Biochemist: The target is a putative transcriptional regulator from Actinomycetes, and the sequence may be one domain of it.
Target: MKSSPMTIGQVADHFGLPTHALRHWESMGLLCPTRVAGDRRRYTRDDLVRVASIVLMKQAGLPLPEIREFLTSIHTTARKDVLRRNHRALQARMAALRSALDLLESGLNCSHEDITTCPNYRAQLAELVDVRDPL
Starting minibinder: MKLSPEERAALAARARAKAAYIRENGDPEEDRIYFGEDDPEGILLADYYEYVAEALEEGDPFDEELLLRALKRR

This is the structural model for those sequences.
Amino acid sequence: MKSSPMTIGQVADHFGLPTHALRHWESMGLLCPTRVAGDRRRYTRDDLVRVASIVLMKQAGLPLPEIREFLTSIHTTARKDVLRRNHRALQARMAALRSALDLLESGLNCSHEDITTCPNYRAQLAELVDVRDPL
Amino acid sequence: MKLSPEERAALAARARAKAAYIRENGDPEEDRIYFGEDDPEGILLADYYEYVAEALEEGDPFDEELLLRALKRR
């Protein structure tokens, strides 16, 4: 094995993270690097894989408690349940973003010089701001 | 920029004092520190101060500009 275990500063630099993020993930139970002489953290290859997993799941939008549940589960069913919940949540977010894009595209495709006079744009906004108690 | 051991110790003490003050008195805004656009959760300000104080005490790297900006907020 050619590579030495990495320090917290080397890991932070490698992944483009501040060291306080790695400390926070450790405090939340997502990481457990070994300690060597002088109480210094050392990250093994398995620890680096774990850091990479956290980075990727955060980029996918998973909150840290869900990432912890995924990383600490020993059963495939429990891990898949975490993935299913977050897949559904991500699909809902994509649908909401699609709706927002449709609104912007409607305005951009409007031939009116002043978009605020566009009937489709005004109708969509009227639905959002017409909040009242039903009778 | 390299800080002397004395300067690191002073910053660490300052960060720990901020964390202790926030925990004792509360933070009605629940201010958070974010490290990028991929960090929507952020870290509670008191927790951030403790993490960075530990890094300062242990001689580890830290984001100096972020710490100084955080200290100026209050």
């Amino acid at each position: 094995m050619k590579s030495s275990p990495m320090t917290i500063g080397q890991v932070a630099d490698h992944f483009g993270l501040p060291t306080h993020a790695l400390r926070h993930w450790e405090s939340m139970g997502l990481l457990c690097p070994t300690r060597v002489a002088g109480d210094r953290r050392r990250y093994t290859r398995d620890d680096l894989v774990r850091v990479a997993s956290i980075v990727l799941m955060k980029q996918a939008g998973l909150p840290l408690p869900e990432i912890r549940e995924f990383l600490t589960s020993i059963h495939t069913t429990a891990r898949k349940d975490v993935l299913r919940r977050n897949h559904r949540a991500l699909q809902a977010r994509m649908a909401a973003l699609r709706s927002a894009l449709d609104l912007l595209e409607s305005g951009l495709n409007c031939s009116h010089e002043d978009i605020t006079t566009c009937p489709n744009y005004r109708a969509q906004l009227a639905e959002l701001v017409d909040v009242r108690d039903p009778l | 920029m390299k800080l002397s051991p004395e300067e690191r110790a002073a910053l660490a003490a300052r960060a720990r004092a901020k964390a202790a003050y926030i925990r004792e008195n509360g933070d009605p805004e629940e201010d958070r520190i974010y490290f990028g656009e991929d960090d929507p959760e952020g870290i509670l300000l008191a927790d951030y101060y403790e993490y960075v104080a530990e890094a300062l005490e242990e001689g580890d790297p830290f984001d100096e500009e972020l710490l100084l900006r955080a200290l100026k907020r209050r």
Nothing here has been tested at the bench; the structures, and every effect on binding, come from a model's predictions. For the p.Glu54Tyr + p.Leu66Tyr variant, which way does predicted binding to the target move?

Structural biologist: Sharply downward, by prediction. Glu54, on the binder's second helix, forms a salt bridge with the target's Arg23, and Leu66, on the third helix, only grazes the target's His20. The model can't place the variant reliably, so it shows no new contacts. Tyrosine has no negative charge to offer Arg23, which may explain part of the loss, but the two edits aren't separated. The starting design stays the best so far.

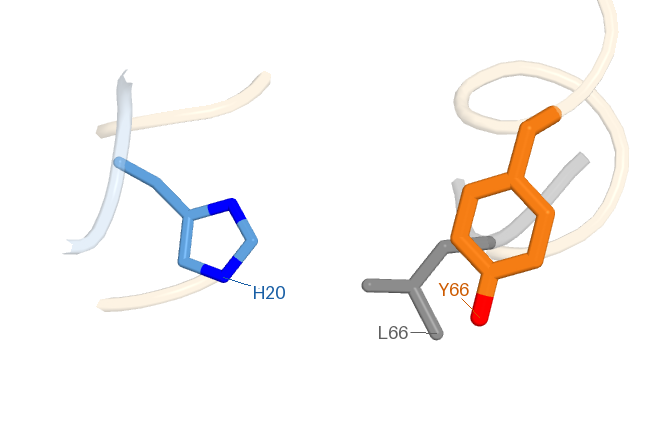
Close-up of p.Leu66Tyr laid onto the earlier pose, with the old side chain gray, the new one orange and the target's His20 blue. Here and below, any dashes link polar atoms that lie close in one sampled model; the discussion ignores those that don't recur across predictions.

Biochemist: Does p.Glu54Ala + p.Glu58Tyr damage predicted binding to the target?

Structural biologist: It does; predicted binding suffers badly. Both glutamates sit on helix 2. Glu54 pairs with the target's Arg23, while Glu58 forms salt bridges with the target's Arg23 and Arg41, despite lying close to the binder's own Asp39, which is also negative. The pair of edits removes both negative charges facing those arginines, a likely cause of the drop. No dependable pose emerges, and the edits are dropped.

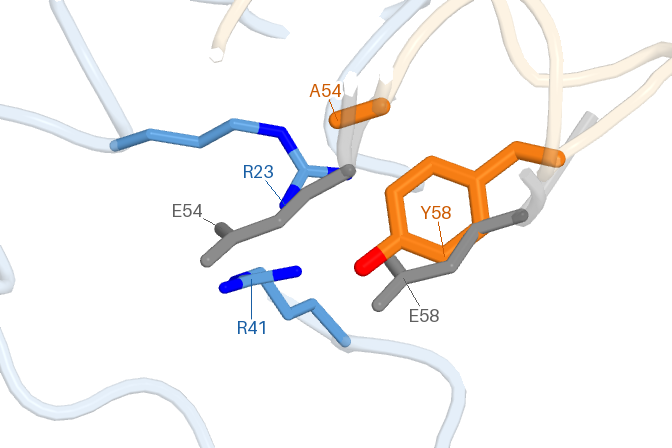
Close-up of p.Glu58Tyr and p.Glu54Ala laid onto the earlier pose, with the target's Arg23 and Arg41.

Biochemist: Would p.Asp38Leu + p.Glu41Ala, both in the binder's long loop, help or hurt the interaction?

Structural biologist: Hurt, and by a wide margin in the model. Asp38 makes only slight contact with the target's Lys58 and Gln59. Glu41 does more: it packs against the target's Pro63, and its side chain hydrogen-bonds to the backbone of the target's Leu64. Alanine is too small and nonpolar to replace that, which probably contributes. The variant's own pose is too uncertain to read, and the best design so far is unchanged.

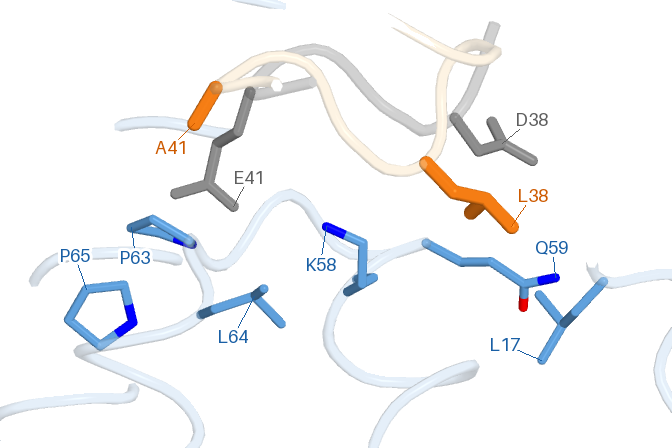
Close-up of p.Asp38Leu and p.Glu41Ala, with the target's Leu17, Lys58, Gln59, Pro63, Leu64 and Pro65.

Biochemist: Is p.Ile33Thr + p.Phe35Ile, earlier in that loop, expected to be affinity-enhancing or affinity-reducing?

Structural biologist: Expected to be reducing, though less drastically. Phe35 packs on the target's Leu17, Pro18 and Ala21; in the variant, Ile35 packs on His20 instead. Ile33 touches His20 lightly, and Thr33 has no lasting contact. Threonine is more polar than isoleucine, so it may suit a greasy spot less well, but the contacts can't say which edit costs more. Neither is kept.

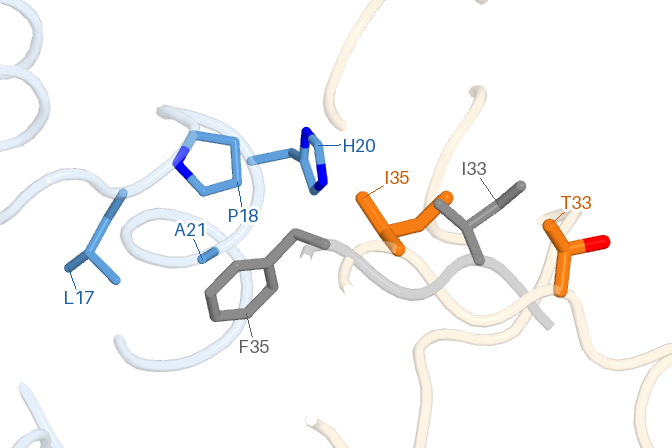
Close-up of p.Phe35Ile and p.Ile33Thr, with the target's Leu17, Pro18, His20 and Ala21.

Biochemist: Is the p.Ile43Asn + p.Glu54Asp variant predicted to be worse at binding the target than the best design so far?

Structural biologist: Yes, much worse by prediction. Ile43, in the loop, packs on the target's His24, and Glu54 holds its salt bridge with Arg23. Aspartate keeps the negative charge but is shorter, and asparagine swaps a greasy side chain for a polar one. Either could weaken its contact; with no trustworthy pose, the blame can't be divided. Both edits are left out.

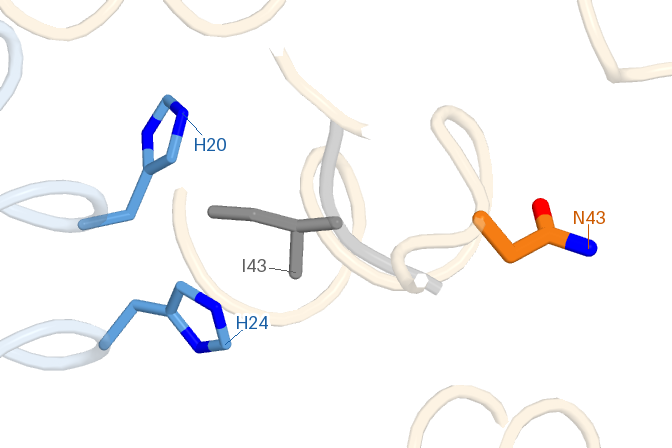
Close-up of p.Ile43Asn laid onto the earlier pose, with the target's His20 and His24.

Biochemist: Is the p.Phe35Ile + p.Tyr48Phe variant worth synthesizing, going by the predictions, if my goal is a design expected to bind more tightly? Position 48 is on helix 2.

Structural biologist: Yes, likely worth it; the model predicts better binding. Ile35 still packs on the target's Pro18 and Ala21 but gives up Leu17. Phe48 packs on His20 just as Tyr48 did, so the ring seems to matter there more than the hydroxyl. The contacts don't grow, so they don't explain the predicted gain. Both edits carry forward into the best design so far.

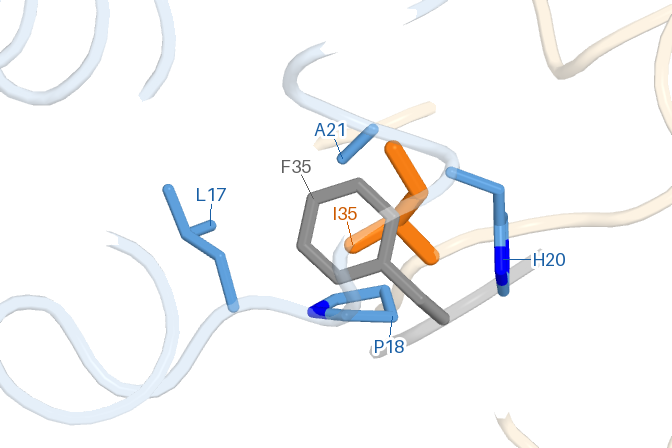
Close-up of p.Phe35Ile, with the target's Leu17, Pro18, His20 and Ala21.

Biochemist: On that new background, which way does predicted binding go for p.Glu41Ile + p.Val52Leu?

Structural biologist: Steeply downward, the model predicts. Glu41 now packs on the target's Pro63 and Leu64 and keeps its side-chain hydrogen bond to Leu64's backbone. Isoleucine can pack but can't make that bond, a plausible reason for the loss. Val52, on helix 2, barely meets His20, so its role is unclear. The variant gives no firm pose, and neither edit is adopted.

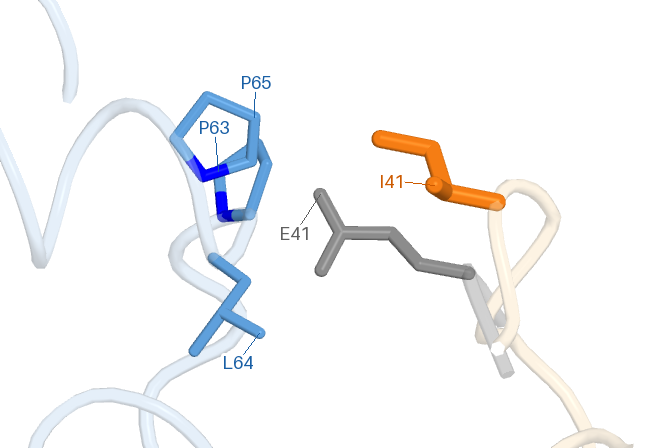
Close-up of p.Glu41Ile, with the target's Pro63, Leu64 and Pro65.

Biochemist: Does p.Tyr51Thr + p.Pro61Ile damage predicted binding?

Structural biologist: It does, severely, in the prediction. Tyr51, on helix 2, packs on the target's His20, Arg23, His24 and Ser27 and hydrogen-bonds to His24 and Ser27. Pro61, in a loop, packs on the target's Gly9, and its backbone hydrogen-bonds to Thr19. Threonine is much smaller than tyrosine and has no ring, so it probably can't cover the same surface. The effect of Pro61 isn't isolated, and the best design so far stands.

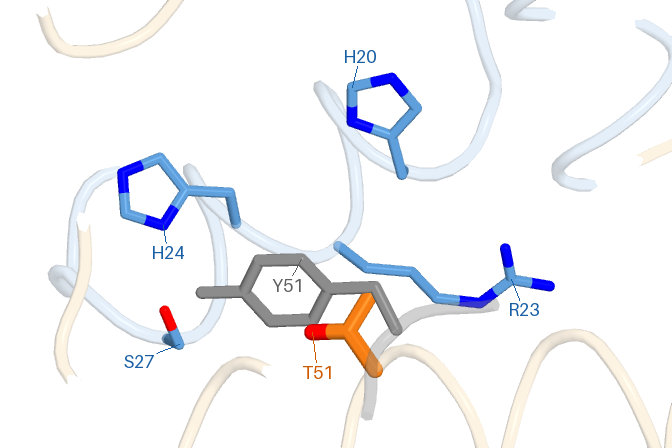
Close-up of p.Tyr51Thr, with the target's His20, Arg23, His24 and Ser27.

Biochemist: Would p.Ile33Leu + p.Ile35Val help or hurt?

Structural biologist: Hurt, to a moderate degree by prediction. Ile35 packs on the target's Pro18 and Ala21, whereas Val35 just brushes His20 and Ala21. Leu33 loses the light touch Ile33 had on His20. The binder's Glu41 gains packing on Pro65, without making up the difference. Valine is smaller than isoleucine, which may leave this greasy contact underfilled. Ile33 and Ile35 remain.

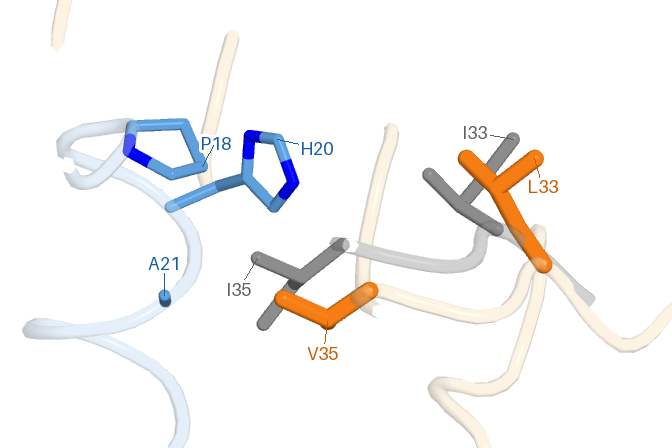
Close-up of p.Ile35Val and p.Ile33Leu, with the target's Pro18, His20 and Ala21.

Biochemist: Is p.Glu41Asp + p.Gly42Pro expected to be enhancing or reducing?

Structural biologist: Expected to be enhancing. Asp41 retains everything Glu41 did: packing on the target's Pro63 and Leu64, and the side-chain hydrogen bond to Leu64's backbone. Pro42 loses Gly42's faint contact with His24, but the neighboring Pro40 of the binder now packs on Pro63. That extra greasy contact may help, though the edits can't be credited separately. Both join the best design so far.

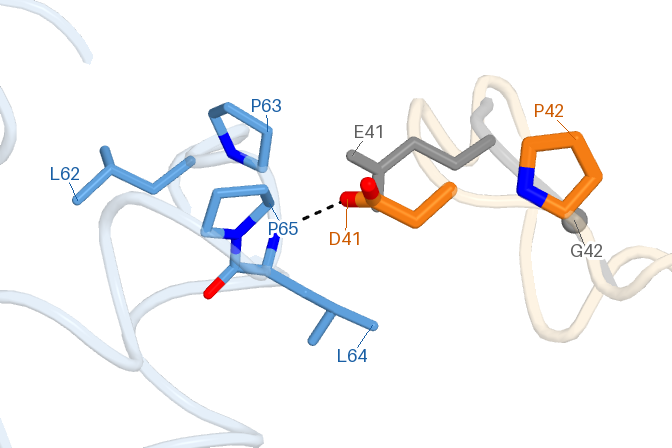
Close-up of p.Glu41Asp and p.Gly42Pro, with the target's Leu62, Pro63, Leu64 and Pro65.

Biochemist: Is the p.Glu58Asn + p.Phe62Leu variant predicted to be worse than this updated best?

Structural biologist: Yes, far worse in the model. Glu58 bridges the target's Arg23 and Arg41; asparagine is polar but uncharged, so it can't form those salt bridges. That is the likelier problem, since Phe62, in a loop, hardly meets the target's Thr19. Still, the edits came together and the pose is unreliable. Neither is retained.

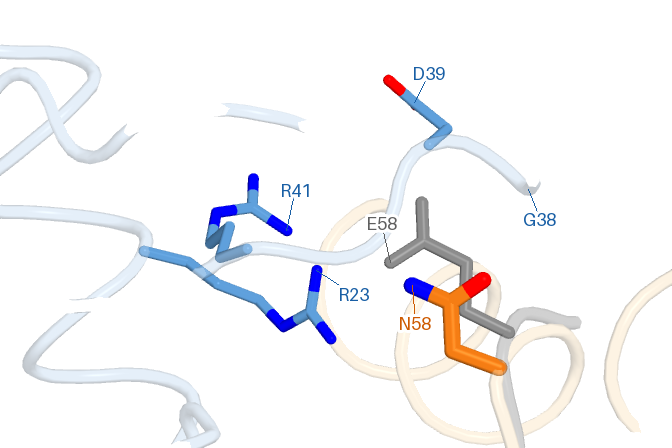
Close-up of p.Glu58Asn, with the target's Arg23, Gly38, Asp39 and Arg41.

Biochemist: Is p.Phe48Gly + p.Glu54Gln worth synthesizing if I want a stronger predicted binder?

Structural biologist: No, it is predicted to bind much worse. Glycine has no side chain to pack on the target's His20, and glutamine, close to glutamate in size, lacks the charge that pairs with Arg23. Both losses plausibly count, but the model offers no settled pose to weigh them. The best design so far keeps Phe48 and Glu54.

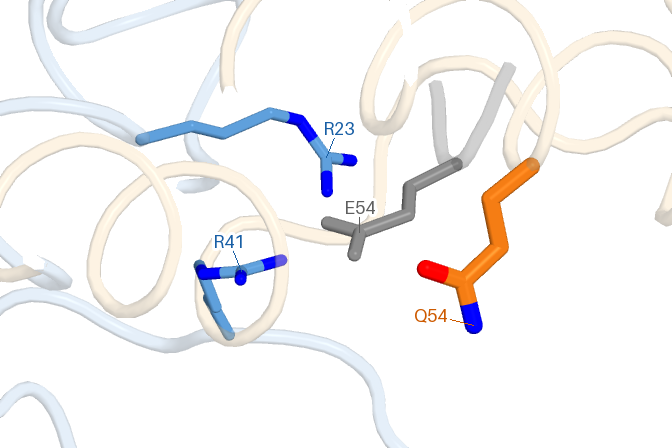
Close-up of p.Glu54Gln laid onto the earlier pose, with the target's Arg23 and Arg41.

Biochemist: And p.Asp60Phe + p.Pro61Asp, side by side in a loop: which direction does the model expect?

Structural biologist: Down, and a long way, by prediction. Asp60 packs on the target's Ile8 and forms a salt bridge with Arg23, which phenylalanine can't do. Pro61 packs on Gly9 and uses its backbone to hydrogen-bond to Thr19. Moving the negative charge one residue along evidently doesn't compensate in the model, though no clear pose shows why. The edits are discarded.

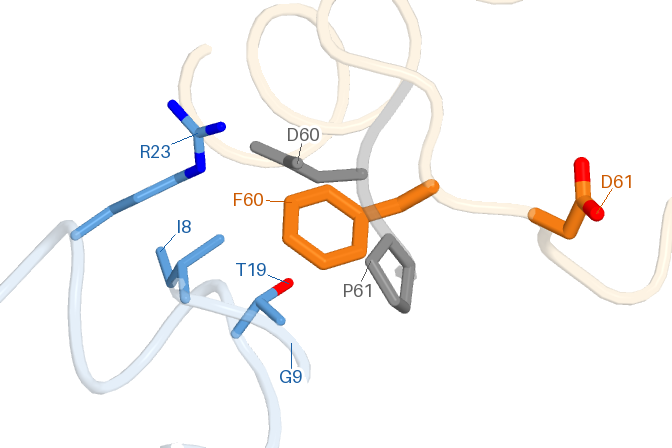
Close-up of p.Asp60Phe and p.Pro61Asp laid onto the earlier pose, with the target's Ile8, Gly9, Thr19 and Arg23.

Biochemist: Does p.Ile43Glu + p.Glu54Lys damage predicted binding?

Structural biologist: It does, heavily, the model predicts. Lys54 would put a positive charge where Glu54 meets the positive Arg23, so repulsion is a reasonable suspicion. Glu43 replaces the greasy side chain that packs on His24 with a charged one. The share of each is unknown, and the variant can't be positioned with any certainty. The best design so far is unaltered.

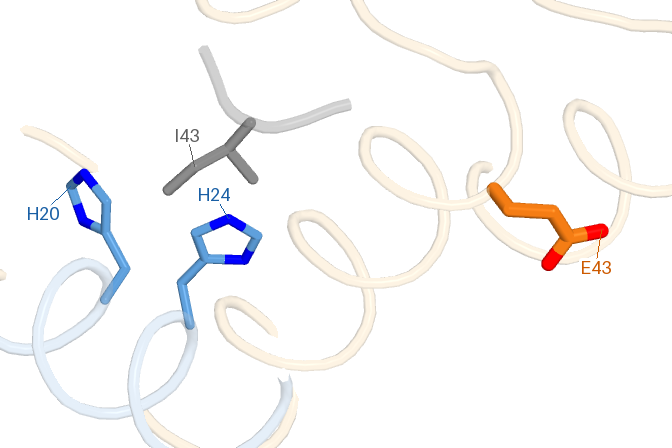
Close-up of p.Ile43Glu laid onto the earlier pose, with the target's His20 and His24.

Biochemist: Would p.Asp39Arg + p.Leu66Glu help or hurt?

Structural biologist: Hurt, with a large predicted loss. Asp39, in the loop, forms a salt bridge with the target's Lys58; arginine would set positive against positive, a likely contributor. Leu66 makes only passing contact with His20, so the contacts say little about Glu66. No credible pose is available, and both edits are set aside.

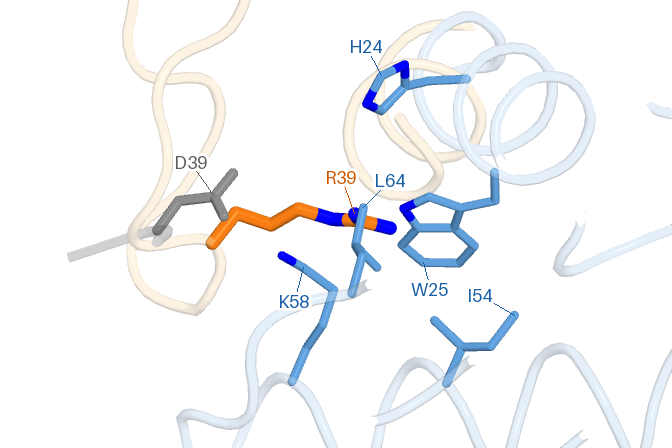
Close-up of p.Asp39Arg laid onto the earlier pose, with the target's His24, Trp25, Ile54, Lys58 and Leu64.

Biochemist: Is p.Phe48Met + p.Asp63Ser expected to be enhancing or reducing?

Structural biologist: Expected to be strongly reducing. Methionine is greasy but not aromatic, so it may be a poorer partner for the target's His20 than Phe48. Asp63, in a loop, scarcely reaches His20, and its part in the loss can't be separated. The pose is again too doubtful to interpret, and neither edit is taken up.

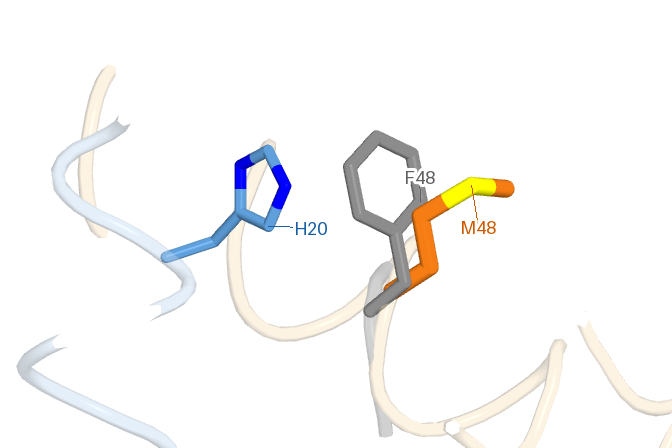
Close-up of p.Phe48Met laid onto the earlier pose, with the target's His20.

Biochemist: So which design finishes best overall, and what does this target want from a binder?

Structural biologist: The one carrying p.Phe35Ile + p.Tyr48Phe + p.Glu41Asp + p.Gly42Pro, predicted to bind far better than the start.
Final design: MKLSPEERAALAARARAKAAYIRENGDPEEDRIYIGEDDPDPILLADFYEYVAEALEEGDPFDEELLLRALKRR

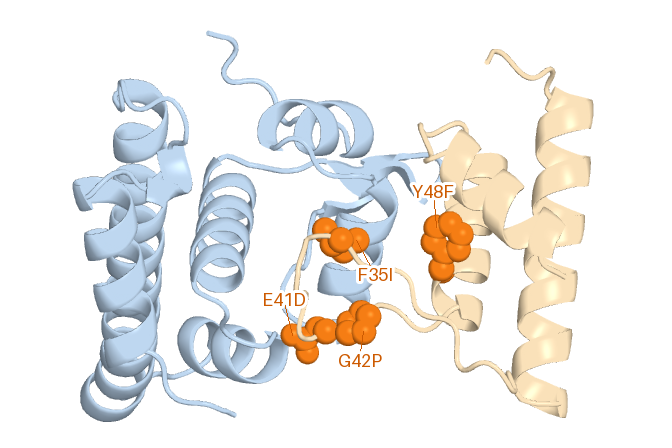
The whole final complex, with the target pale blue, the binder pale orange and the side chains that differ from the start as orange spheres.

The predictions favor negative side chains facing the target's positive ones: Glu54 and Asp60 toward Arg23, Glu58 toward Arg23 and Arg41, Asp39 toward Lys58. Every replacement tried at these positions comes with a large predicted loss, including the shorter aspartate at 54, though always alongside another edit. Position 41 favors an acid, aspartate or glutamate, that can bond to Leu64's backbone; avoid alanine or isoleucine there. Around the target's His20 and His24, they favor an aromatic ring at 48, Tyr51 kept whole, and a greasy, uncharged Ile43. Isoleucine at 35 looks suitable against Ala21, but its benefit was never isolated, and valine there, paired with a change at 33, is predicted to do worse. Pro61 is best left alone, with the same caution about paired edits.